# Designing an antibody against a NUDIX domain protein

The target is a NUDIX domain protein from Planctomycetia. Its site is a largely acidic loop, flanked by strands and a helix that add hydrophobic patches.

Target sequence: MAKKPDSFFKQAGALPYRWDGERVEIVLITSRSSGNWIFPKGVIDPGETPESTAVKETVEEAGVIGELTGDALGAYEQKKWGGVAKVKVFPLLVTELLDDWDECEIRERQLLPIKEAKELIHDRLTEILAAFEEQVLSGAIQPAG

Starting antibody Fv: VH: QVQLVQSGAEVKKPGSSVKVSCKASGGTFSSYFISWVRQAPGQGLEWMGWIKISKGKTNYAQKFQGRVIITADESSNTAYMELNSLKSEDTAVYYCAKKPRRSRRSSSDSTNRALAIWGQGTMVTVSS VL: DIVLTQTPLSLPVSLGDQASISCRSSQSLNNRYINPNIHWYLQKPGQSPKLLIYKASNRDSGVPDRFSGSGSGTDFTLKISRVEAEDLGVYFCSQSSPRVPRTFGAGTKLELK

The predicted pose of the binder on its target:
């Protein structure tokens, strides 16, 4: 008889970001059902890693091609029947924004400075964004090149 | 520059089917969404559905569900719209259209789903 | 479906006039930080529609600055500051909200008096 784990549904996502001069901008998308502003994420399929899932889902859900730039910023939980979905979130530097991507007809996408992103994101994501901001301020996340 | 070129005018009898082609040039066809929009004479525009080329995924307006089939052939860079069980009220100009290619990034821009690139239109006349 | 109602349906003008066309949606098109997903097209006789304004107020590439769009919520307006002969034709508003069918207004015919 299988024991229910604390994080039954494992998911991964990314916080996609880019620099516009000296400012950093965050890519946000709307969730499919409620329209809340979130980061791209998906279920980690068998044989995939959290990192490969974050990159793939960012392309599919947000139309963003980019590179992971650090360890996970953290994780958040979302209640699902039969258990808890746990979503690990990685910082991802945007290298290209696609005009057409898999989910562009069902999701909005926008880029915002951190301050405005804080006002807009779903409450469960605030700690992830705060962790990202701390890494920007400390220089752990910095412009390429 | 992306261009969409459609097949020529057609005259059809009620109860038959029509298949209109839309050939794309420029850009990367596999990345496109192609929408179909029709316009009856003297009437407004009516969106019929879209296809995501790379996956063959479609979405149809409810009015056309069950009668319209949108397909694509990547080897020829061509999308198709087939409308079955034609009636006289299906007499219209049929357009294919797509969203713009982004020409310049802007941090303030959100998703732009406007149909910016249109084919020349294909007149389909349904008469007994 | 989101219904778009255009007024007037016919707008006779003289060249050089200002022109104003209204589009009202059956639902609010507002989003926080995002311009509304409403667009304006011009269709000249025998031609395909041509995009003029996207997301309420942004002119498409190559569109003269005498065209301007504005509005929010359910009420949107296209203005032409000085009508030229090339501006004659039928104007359509359109919405492209995610997850719902695109819809169009019935059109406004801009024509000479």
């Amino acid at each position: 008889m299988a024991k229910k784990p604390d994080s039954f549904f494992k998911q991964a996502g990314a916080l996609p970001y880019r620099w516009d001069g000296e400012r950093v901008e965050i890519v946000l998308i709307t969730s499919r059902s409620s329209g809340n502003w979130i980061f791209p994420k998906g279920v980690i399929d068998p044989g995939e890693t959290p990192e490969s899932t974050a990159v793939k889902e960012t392309v599919e859900e947000a139309g963003v091609i980019g590179e992971l730039t650090g360890d996970a910023l953290g994780a958040y939980e979302q209640k699902k029947w039969g258990g808890v979905a746990k979503v690990k979130v990685f910082p991802l530097l945007v290298t290209e924004l696609l005009d057409d991507w898999d989910e562009c007809e069902i999701r909005e996408r926008q880029l915002l400075p951190i301050k405005e992103a804080k006002e807009l994101i779903h409450d469960r994501l605030t700690e992830i964004l705060a962790a990202f901001e701390e890494q920007v301020l400390s220089g752990a996340i910095q412009p390429a090149g | 520059q992306v261009q969409l070129v459609q097949s020529g005018a057609e005259v059809k009898k009620p109860g038959s089917s029509v298949k209109v082609s839309c050939k794309a040039s420029g850009g990367t066809f596999s990345s496109y969404f192609i929408s179909w929009v029709r316009q009856a004479p003297g009437q407004g525009l009516e969106w019929m559905g879209w296809i995501k080329i790379s996956k063959g995924k479609t979405n149809y307006a409810q009015k056309f569900q069950g009668r319209v089939i949108i397909t694509a052939d990547e080897s020829s860079n061509t999308a198709y719209m087939e409308l079955n069980s034609l009636k006289s009220e299906d007499t219209a100009v049929y357009y294919c259209a797509k969203k713009p290619r982004r020409s310049r990034r802007s941090s303030s821009d959100s998703t732009n789903r406007a149909l910016a690139i249109w084919g020349q239109g294909t007149m389909v006349t349904v008469s007994s | 479906d989101i219904v778009l109602t255009q007024t007037p349906l016919s707008l006779p003008v003289s060249l050089g006039d200002q022109a104003s066309i209204s589009c009202r949606s059956s639902q609010s098109l507002n989003n926080r930080y995002i311009n509304p997903n409403i667009h304006w097209y011009l269709q000249k006789p025998g031609q395909s529609p041509k995009l003029l304004i996207y997301k309420a107020s942004n002119r498409d590439s190559g569109v003269p600055d005498r065209f301007s769009g504005s509005g929010s919520g359910t009420d949107f307006t296209l203005k032409i500051s000085r009508v030229e002969a090339e501006d004659l034709g039928v104007y359509f508003c359109s919405q492209s909200s995610p997850r719902v069918p695109r819809t169009f207004g019935a059109g406004t015919k801009l024509e000479l008096k």

Numbering is sequential along each chain, and antibody residues are marked heavy or light. All structures and binding effects here are computed, and confirming them would take experiments.

At the start, the heavy chain covers much of the target loop from D99 to E108, while the light chain reaches from that loop to the helix bearing target E116, E119 and L120. Each trial alters the best design so far, called the parent.

1. What does heavy K52R/R113Y do? It ranks worse than the parent. In CDR-H2, heavy R52 gains a salt bridge to target D102. In CDR-H3, the tyrosine keeps arginine's hydrogen bonds to the backbone of target C104 and R107, but loses the salt bridge to E108. Giving up a positive charge against this acidic loop may outweigh the gain.

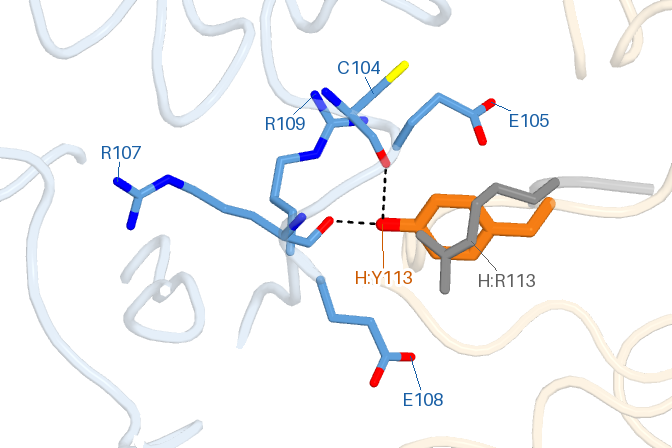
Heavy R113Y, with the old side chain in gray, the new one in orange, and target residues including C104, E105, R107 and E108 in blue. Throughout, dashed lines are the polar contacts of just the one model drawn; the text follows the consensus of the predictions, so the two can differ.

2. How does heavy R113K fare with light R32K? Predicted binding is far weaker. Heavy K113 still pairs with target E108 and bonds to the R107 backbone, but no longer engages C104 or E105. In CDR-L1, light K32 trades contact with target L120 for a salt bridge to E119. Both changes preserve charge, so arginine's reach and broad hydrogen-bonding group probably matter at one or both sites.

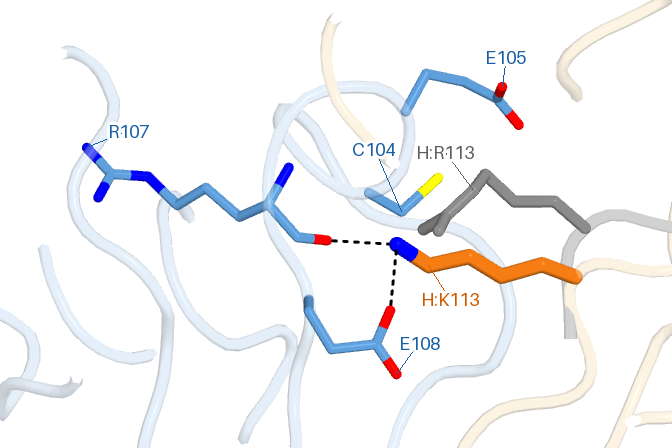
Heavy R113K beside target C104, E105, R107 and E108.

3. What comes of heavy S107T with light R99F? The pair scores below the parent. Heavy 107 hardly engages the target either way. In CDR-L3, phenylalanine still rests on target I106, but hydrogen bonds to the backbone of target R32, E105 and I106 disappear. The E105 bond comes from the antibody's own backbone, which suggests that the ring disturbs how the loop sits.

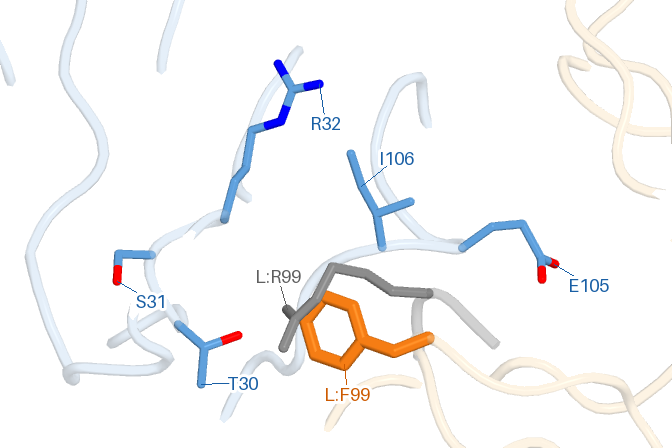
Light R99F near target R32, E105 and I106.

4. What about heavy F33H/R105I? This design is predicted to bind better and becomes the parent. In CDR-H1, phenylalanine simply lies against target C104 and E105, whereas heavy H33 hydrogen-bonds to D100 and the D102 backbone. In CDR-H3, isoleucine removes a positive charge close to target R18 and meets hydrophobic L97 instead. Either the new bonds or the relief of repulsion could explain the gain.

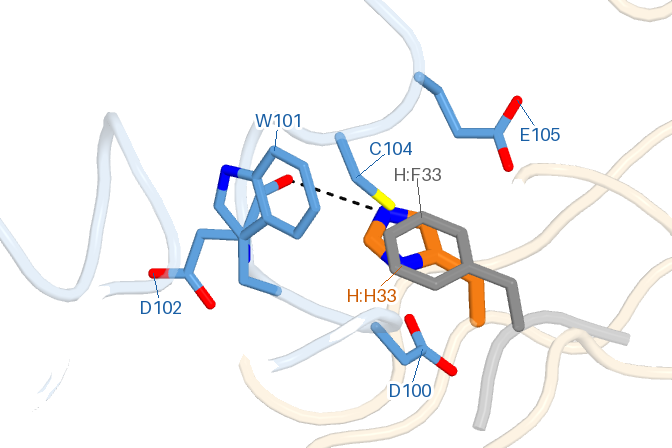
Heavy F33H among target D100, D102, C104 and E105.

5. How does heavy S54E/S110W/T111D compare? It ranks far worse. Heavy W110 spreads over target R18, L97 and L111, but lacks the serine hydroxyl that bonds to the R109 and Q110 backbone. Heavy D111 loses threonine's bond to the target R109 backbone and puts a negative charge beside E108, a likely source of repulsion. Heavy E54 finds no stable partner, and heavy H33 loses some of its hydrogen bonds.

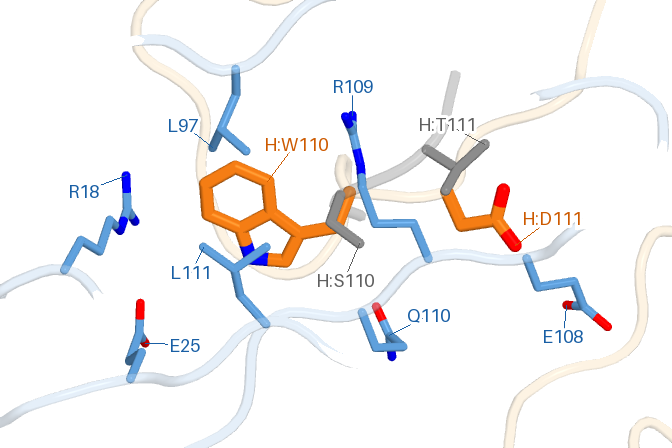
Heavy S110W/T111D with target R18, L97, E108, R109 and L111.

6. What happens with heavy S103L and light Y33G/S97K? Predicted binding is weaker. Glycine removes a CDR-L1 ring that covers target L112, E116 and L120 and hydrogen-bonds to E119. Leucine cannot reproduce the bond from heavy S103 to target D99, and light K97 makes no lasting contact. A new salt bridge between light K55 and target E108 apparently fails to cover these losses.

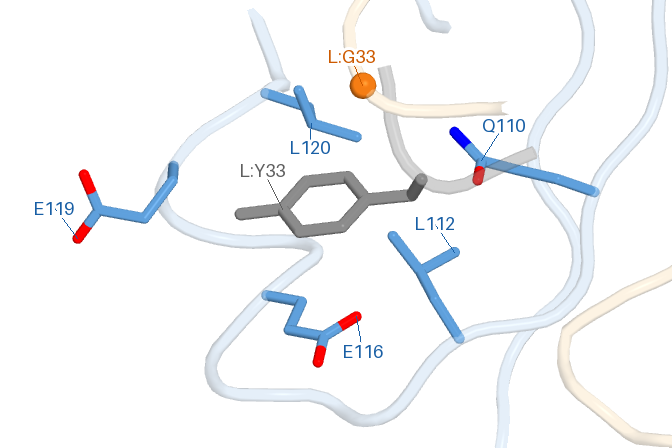
Light Y33G facing target L112, E116, E119 and L120.

7. Where does heavy K52F with light P98V land? It scores above the parent, and both changes carry forward. Their own contacts explain little: heavy 52 still lies against target D102, and light 98 against target I106 and E108. Nearby, however, heavy K55 gains a salt bridge to target E60, and heavy K57 one to target D102. The benefit may come from CDR-H2 settling where its lysines can reach these acids.

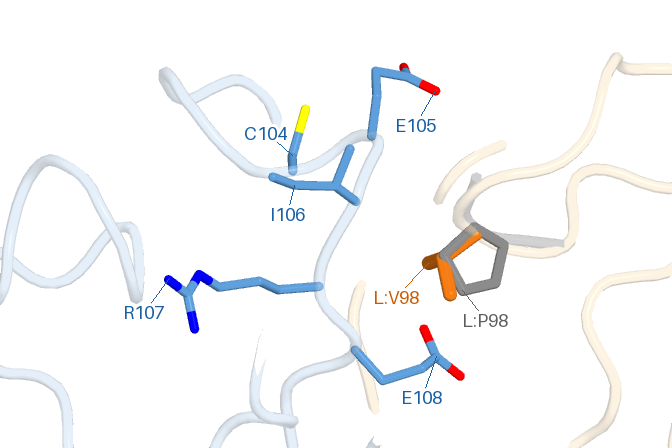
Light P98V alongside target I106 and E108.

8. What is the effect of heavy F52V/R113G? The design is predicted to bind far worse. In the parent, heavy F52 touches target D102, while heavy R113 bonds to the target C104 backbone and pairs with E105. The variant cannot be placed reliably on the target, so its contacts are unknown. Removing the arginine is a plausible cause, though the smaller side chain at heavy 52 may contribute.

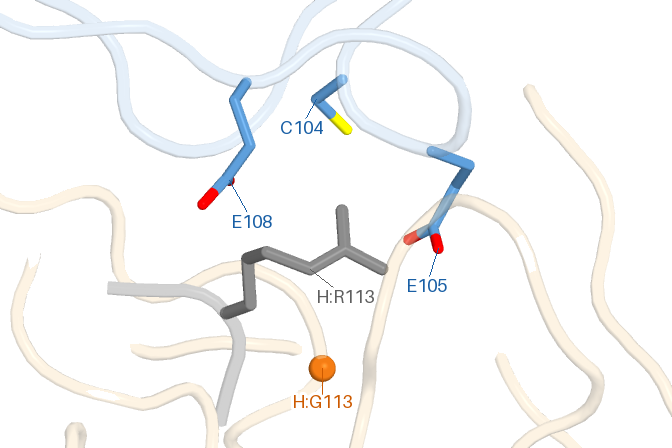
Heavy R113G, with the variant overlaid on the parent's pose, near target C104, E105 and E108.

9. How does light Y33G fare alongside heavy S107R? It ranks about the same, and the parent stays. The tyrosine's contacts vanish again, and light R32 shifts from the target helix toward T30 and G35. Meanwhile heavy 107, which only grazes target R18 as serine, now reaches L112 and forms a salt bridge with E116. The heavy chain may be making up for what the light chain gives up.

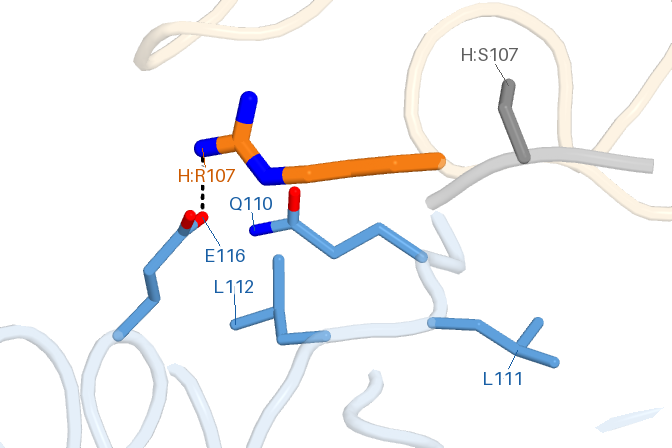
Heavy S107R near target L112 and E116, with the parent overlaid on the new pose.

10. What does heavy H33K/S107I bring? It scores below the parent. Heavy K33 still bonds to the target loop's backbone, but loses histidine's side-chain bond to D100. Salt bridges from heavy K55, K57 and K99 also go, while heavy 107 remains peripheral. Adding positive charge near an acidic loop seems unhelpful when existing pairs are disrupted.

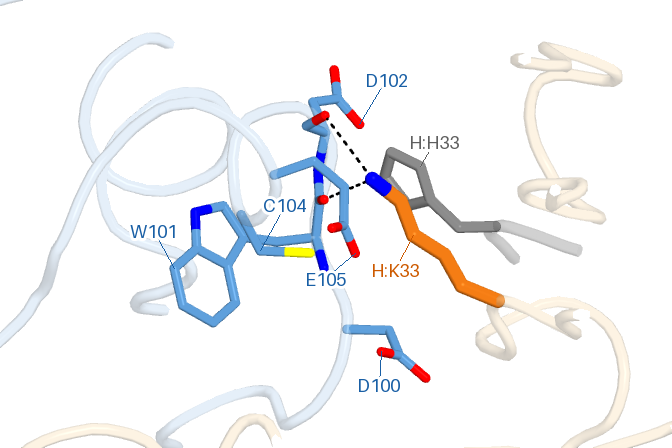
Heavy H33K with target D100, W101, D102 and C104.

11. What follows from heavy R102Y with light Y33V/R99N? Predicted binding is essentially unchanged, so the parent stands. Heavy Y102 loses a salt bridge to target E96 but lies against E96 and L98. Light V33 touches target E108 instead of the helix. Light N99 lets go of target R32, yet keeps the backbone bond to E105 and bonds to I106, which may be why asparagine is tolerated.

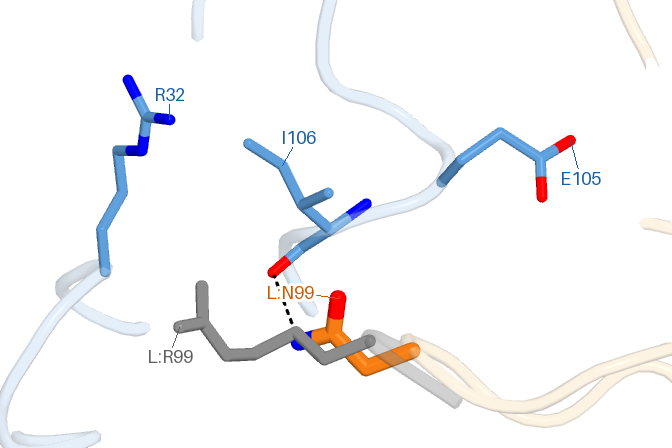
Light R99N beside target R32, E105 and I106.

12. How does heavy Y32P/S108H perform? It scores level with the parent and is not kept. Heavy 32 only brushes target D100 in either form. Heavy 108, marginal as serine, now meets target L112 and hydrogen-bonds to E116. That gain may be offset by the loss of a salt bridge between heavy K98 and target D100.

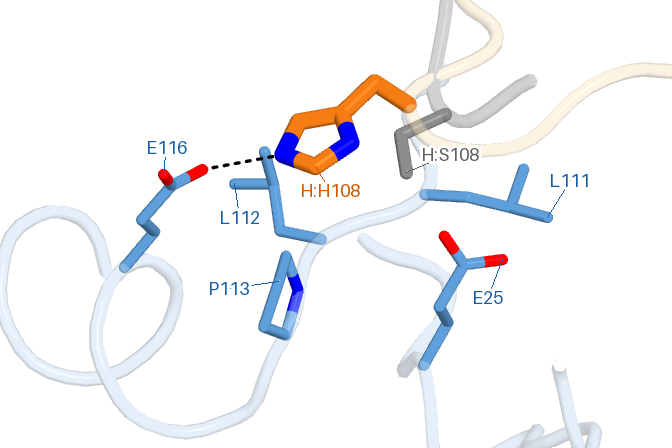
Heavy S108H near target L111, L112 and E116.

13. What about heavy S103Y/S110F/T111S? The ranking hardly moves, and the parent remains. Heavy F110 turns a glancing contact into broad coverage of target V27, L97 and R109 through L111. In exchange, heavy 103 loses its backbone bond to target L97, and heavy 111 its hold on target W101 and R109. An aromatic ring thus seems acceptable at heavy 110, casting more suspicion on the acids added in trial 5.

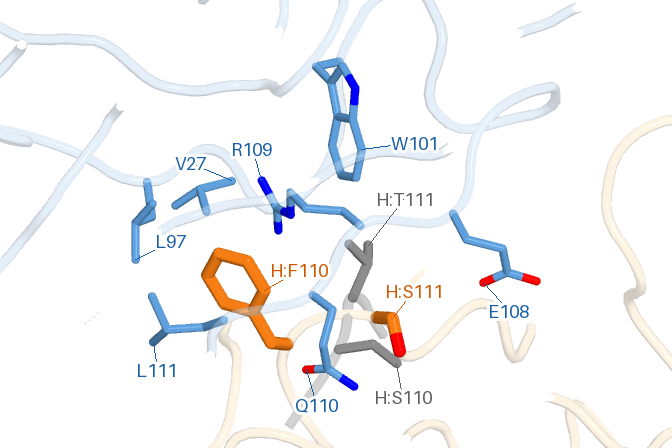
Heavy S110F/T111S with target V27, L97, W101, R109 and L111.

14. What happens with heavy Y32Q/I53V and light N31I? Predicted binding is stronger, making this the new parent. Two faint contacts become closer: heavy Q32 rests on target D100, and light I31 on target E108. Light R32 also gains a backbone hydrogen bond to target Q110, while heavy 53 stays off the interface. A snugger fit may be responsible, since even an acidic side chain offers carbon atoms to pack against, but no single change can be credited.

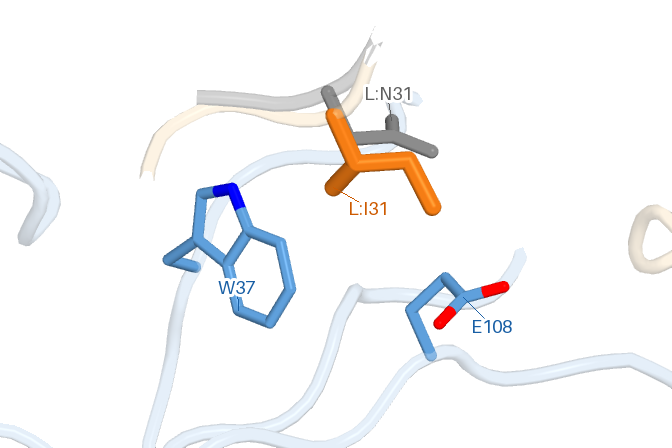
Light N31I next to target W37 and E108.

15. Where does heavy K57N/R101K/S108I rank? About even with the parent, which is retained. Heavy N57 gives up the salt bridge to target D102, heavy K101 loses backbone bonds to target D99 and D100, and heavy I108 finds no partner. New contacts from heavy R102 and I105 around target D99 may compensate, suggesting that CDR-H3 has more than one way to hold this stretch.

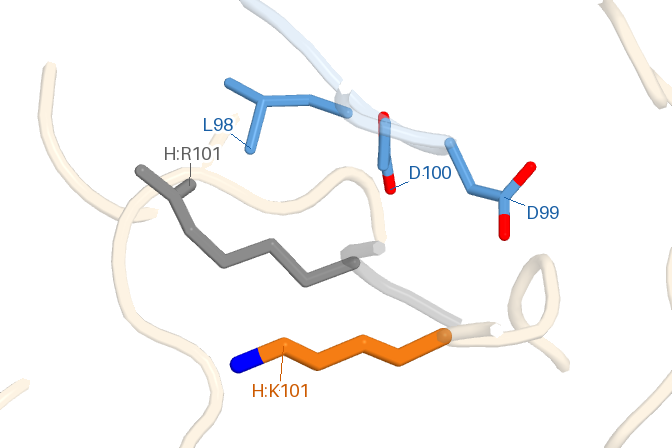
Heavy R101K along target L98, D99 and D100.

16. What does heavy W50F/S103Q/S108A do? It is predicted to bind about as well, and is not carried forward. The smaller ring at heavy 50 still covers target E105. Heavy Q103 loses serine's contacts with target L97 but bonds to D99 through its backbone. Heavy 108 has little contact to lose, so these look like modest changes at tolerant positions.

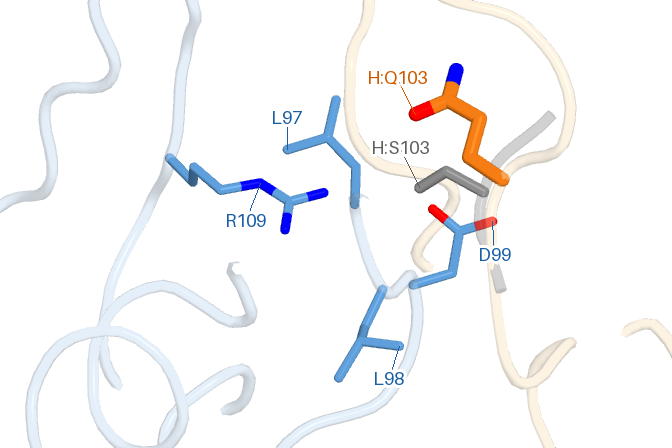
Heavy S103Q near target L97, L98 and D99.

17. How does heavy Q32Y/S103N with light R99G compare? It scores much like the parent, which stays. The restored heavy Y32 touches target D100 as glutamine does, and heavy N103 leaves target L97 but bonds to D99. Light G99 loses arginine's contacts with target R32 and I106, yet retains the backbone bond to E105. That bond, missing with phenylalanine, may matter more than the side chain.

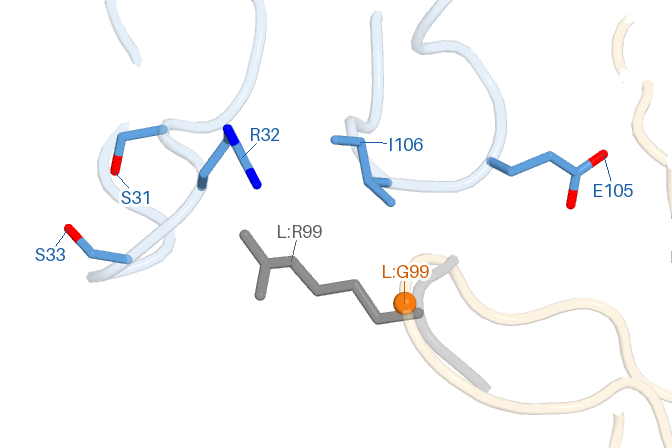
Light R99G with target R32, E105 and I106.

The best design comes from trial 14 and ranks far better than the start, with a confidently predicted interface. It carries heavy Y32Q/F33H/K52F/I53V/R105I and light N31I/P98V.

Final sequence: VH: QVQLVQSGAEVKKPGSSVKVSCKASGGTFSSQHISWVRQAPGQGLEWMGWIFVSKGKTNYAQKFQGRVIITADESSNTAYMELNSLKSEDTAVYYCAKKPRRSRISSSDSTNRALAIWGQGTMVTVSS VL: DIVLTQTPLSLPVSLGDQASISCRSSQSLNIRYINPNIHWYLQKPGQSPKLLIYKASNRDSGVPDRFSGSGSGTDFTLKISRVEAEDLGVYFCSQSSVRVPRTFGAGTKLELK

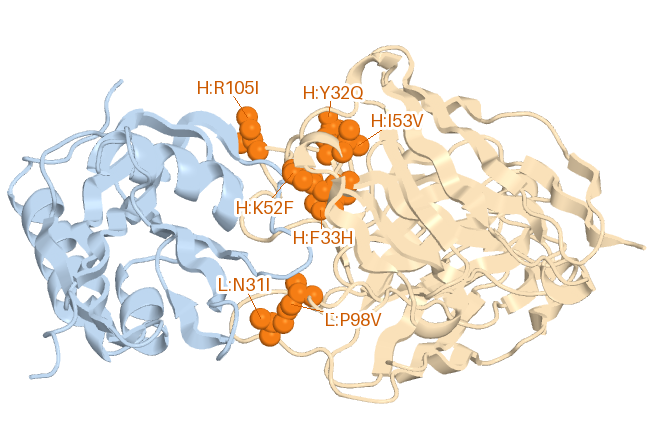
The final complex, with the target in pale blue, the antibody in pale orange, and side chains that differ from the start as orange spheres.

For this target, the predictions favor well-placed positive charges and hydrogen bonds along the acidic loop. Arginine at heavy 113, engaging target C104 and E105, looks most worth keeping: every design replacing it ranks worse, although each carries another change. Histidine at heavy 33 appears to suit target D100 and D102. Around these, heavy K55, K57 and K99 and light R102 supply salt bridges to target E60, D102 and E105.

The favored designs also pack closely against that loop, with aromatic rings at heavy 50 and 52 and branched hydrophobic residues at light 31 and 98. Light 99 accepts arginine, asparagine or glycine, all of which preserve its backbone bond to target E105. Light Y33 covers the target helix, but seems replaceable when other contacts form.

The predictions argue against adding acids near target E108, placing positive charge against target R18, or introducing bulk that breaks backbone hydrogen bonds without offering new contacts in return.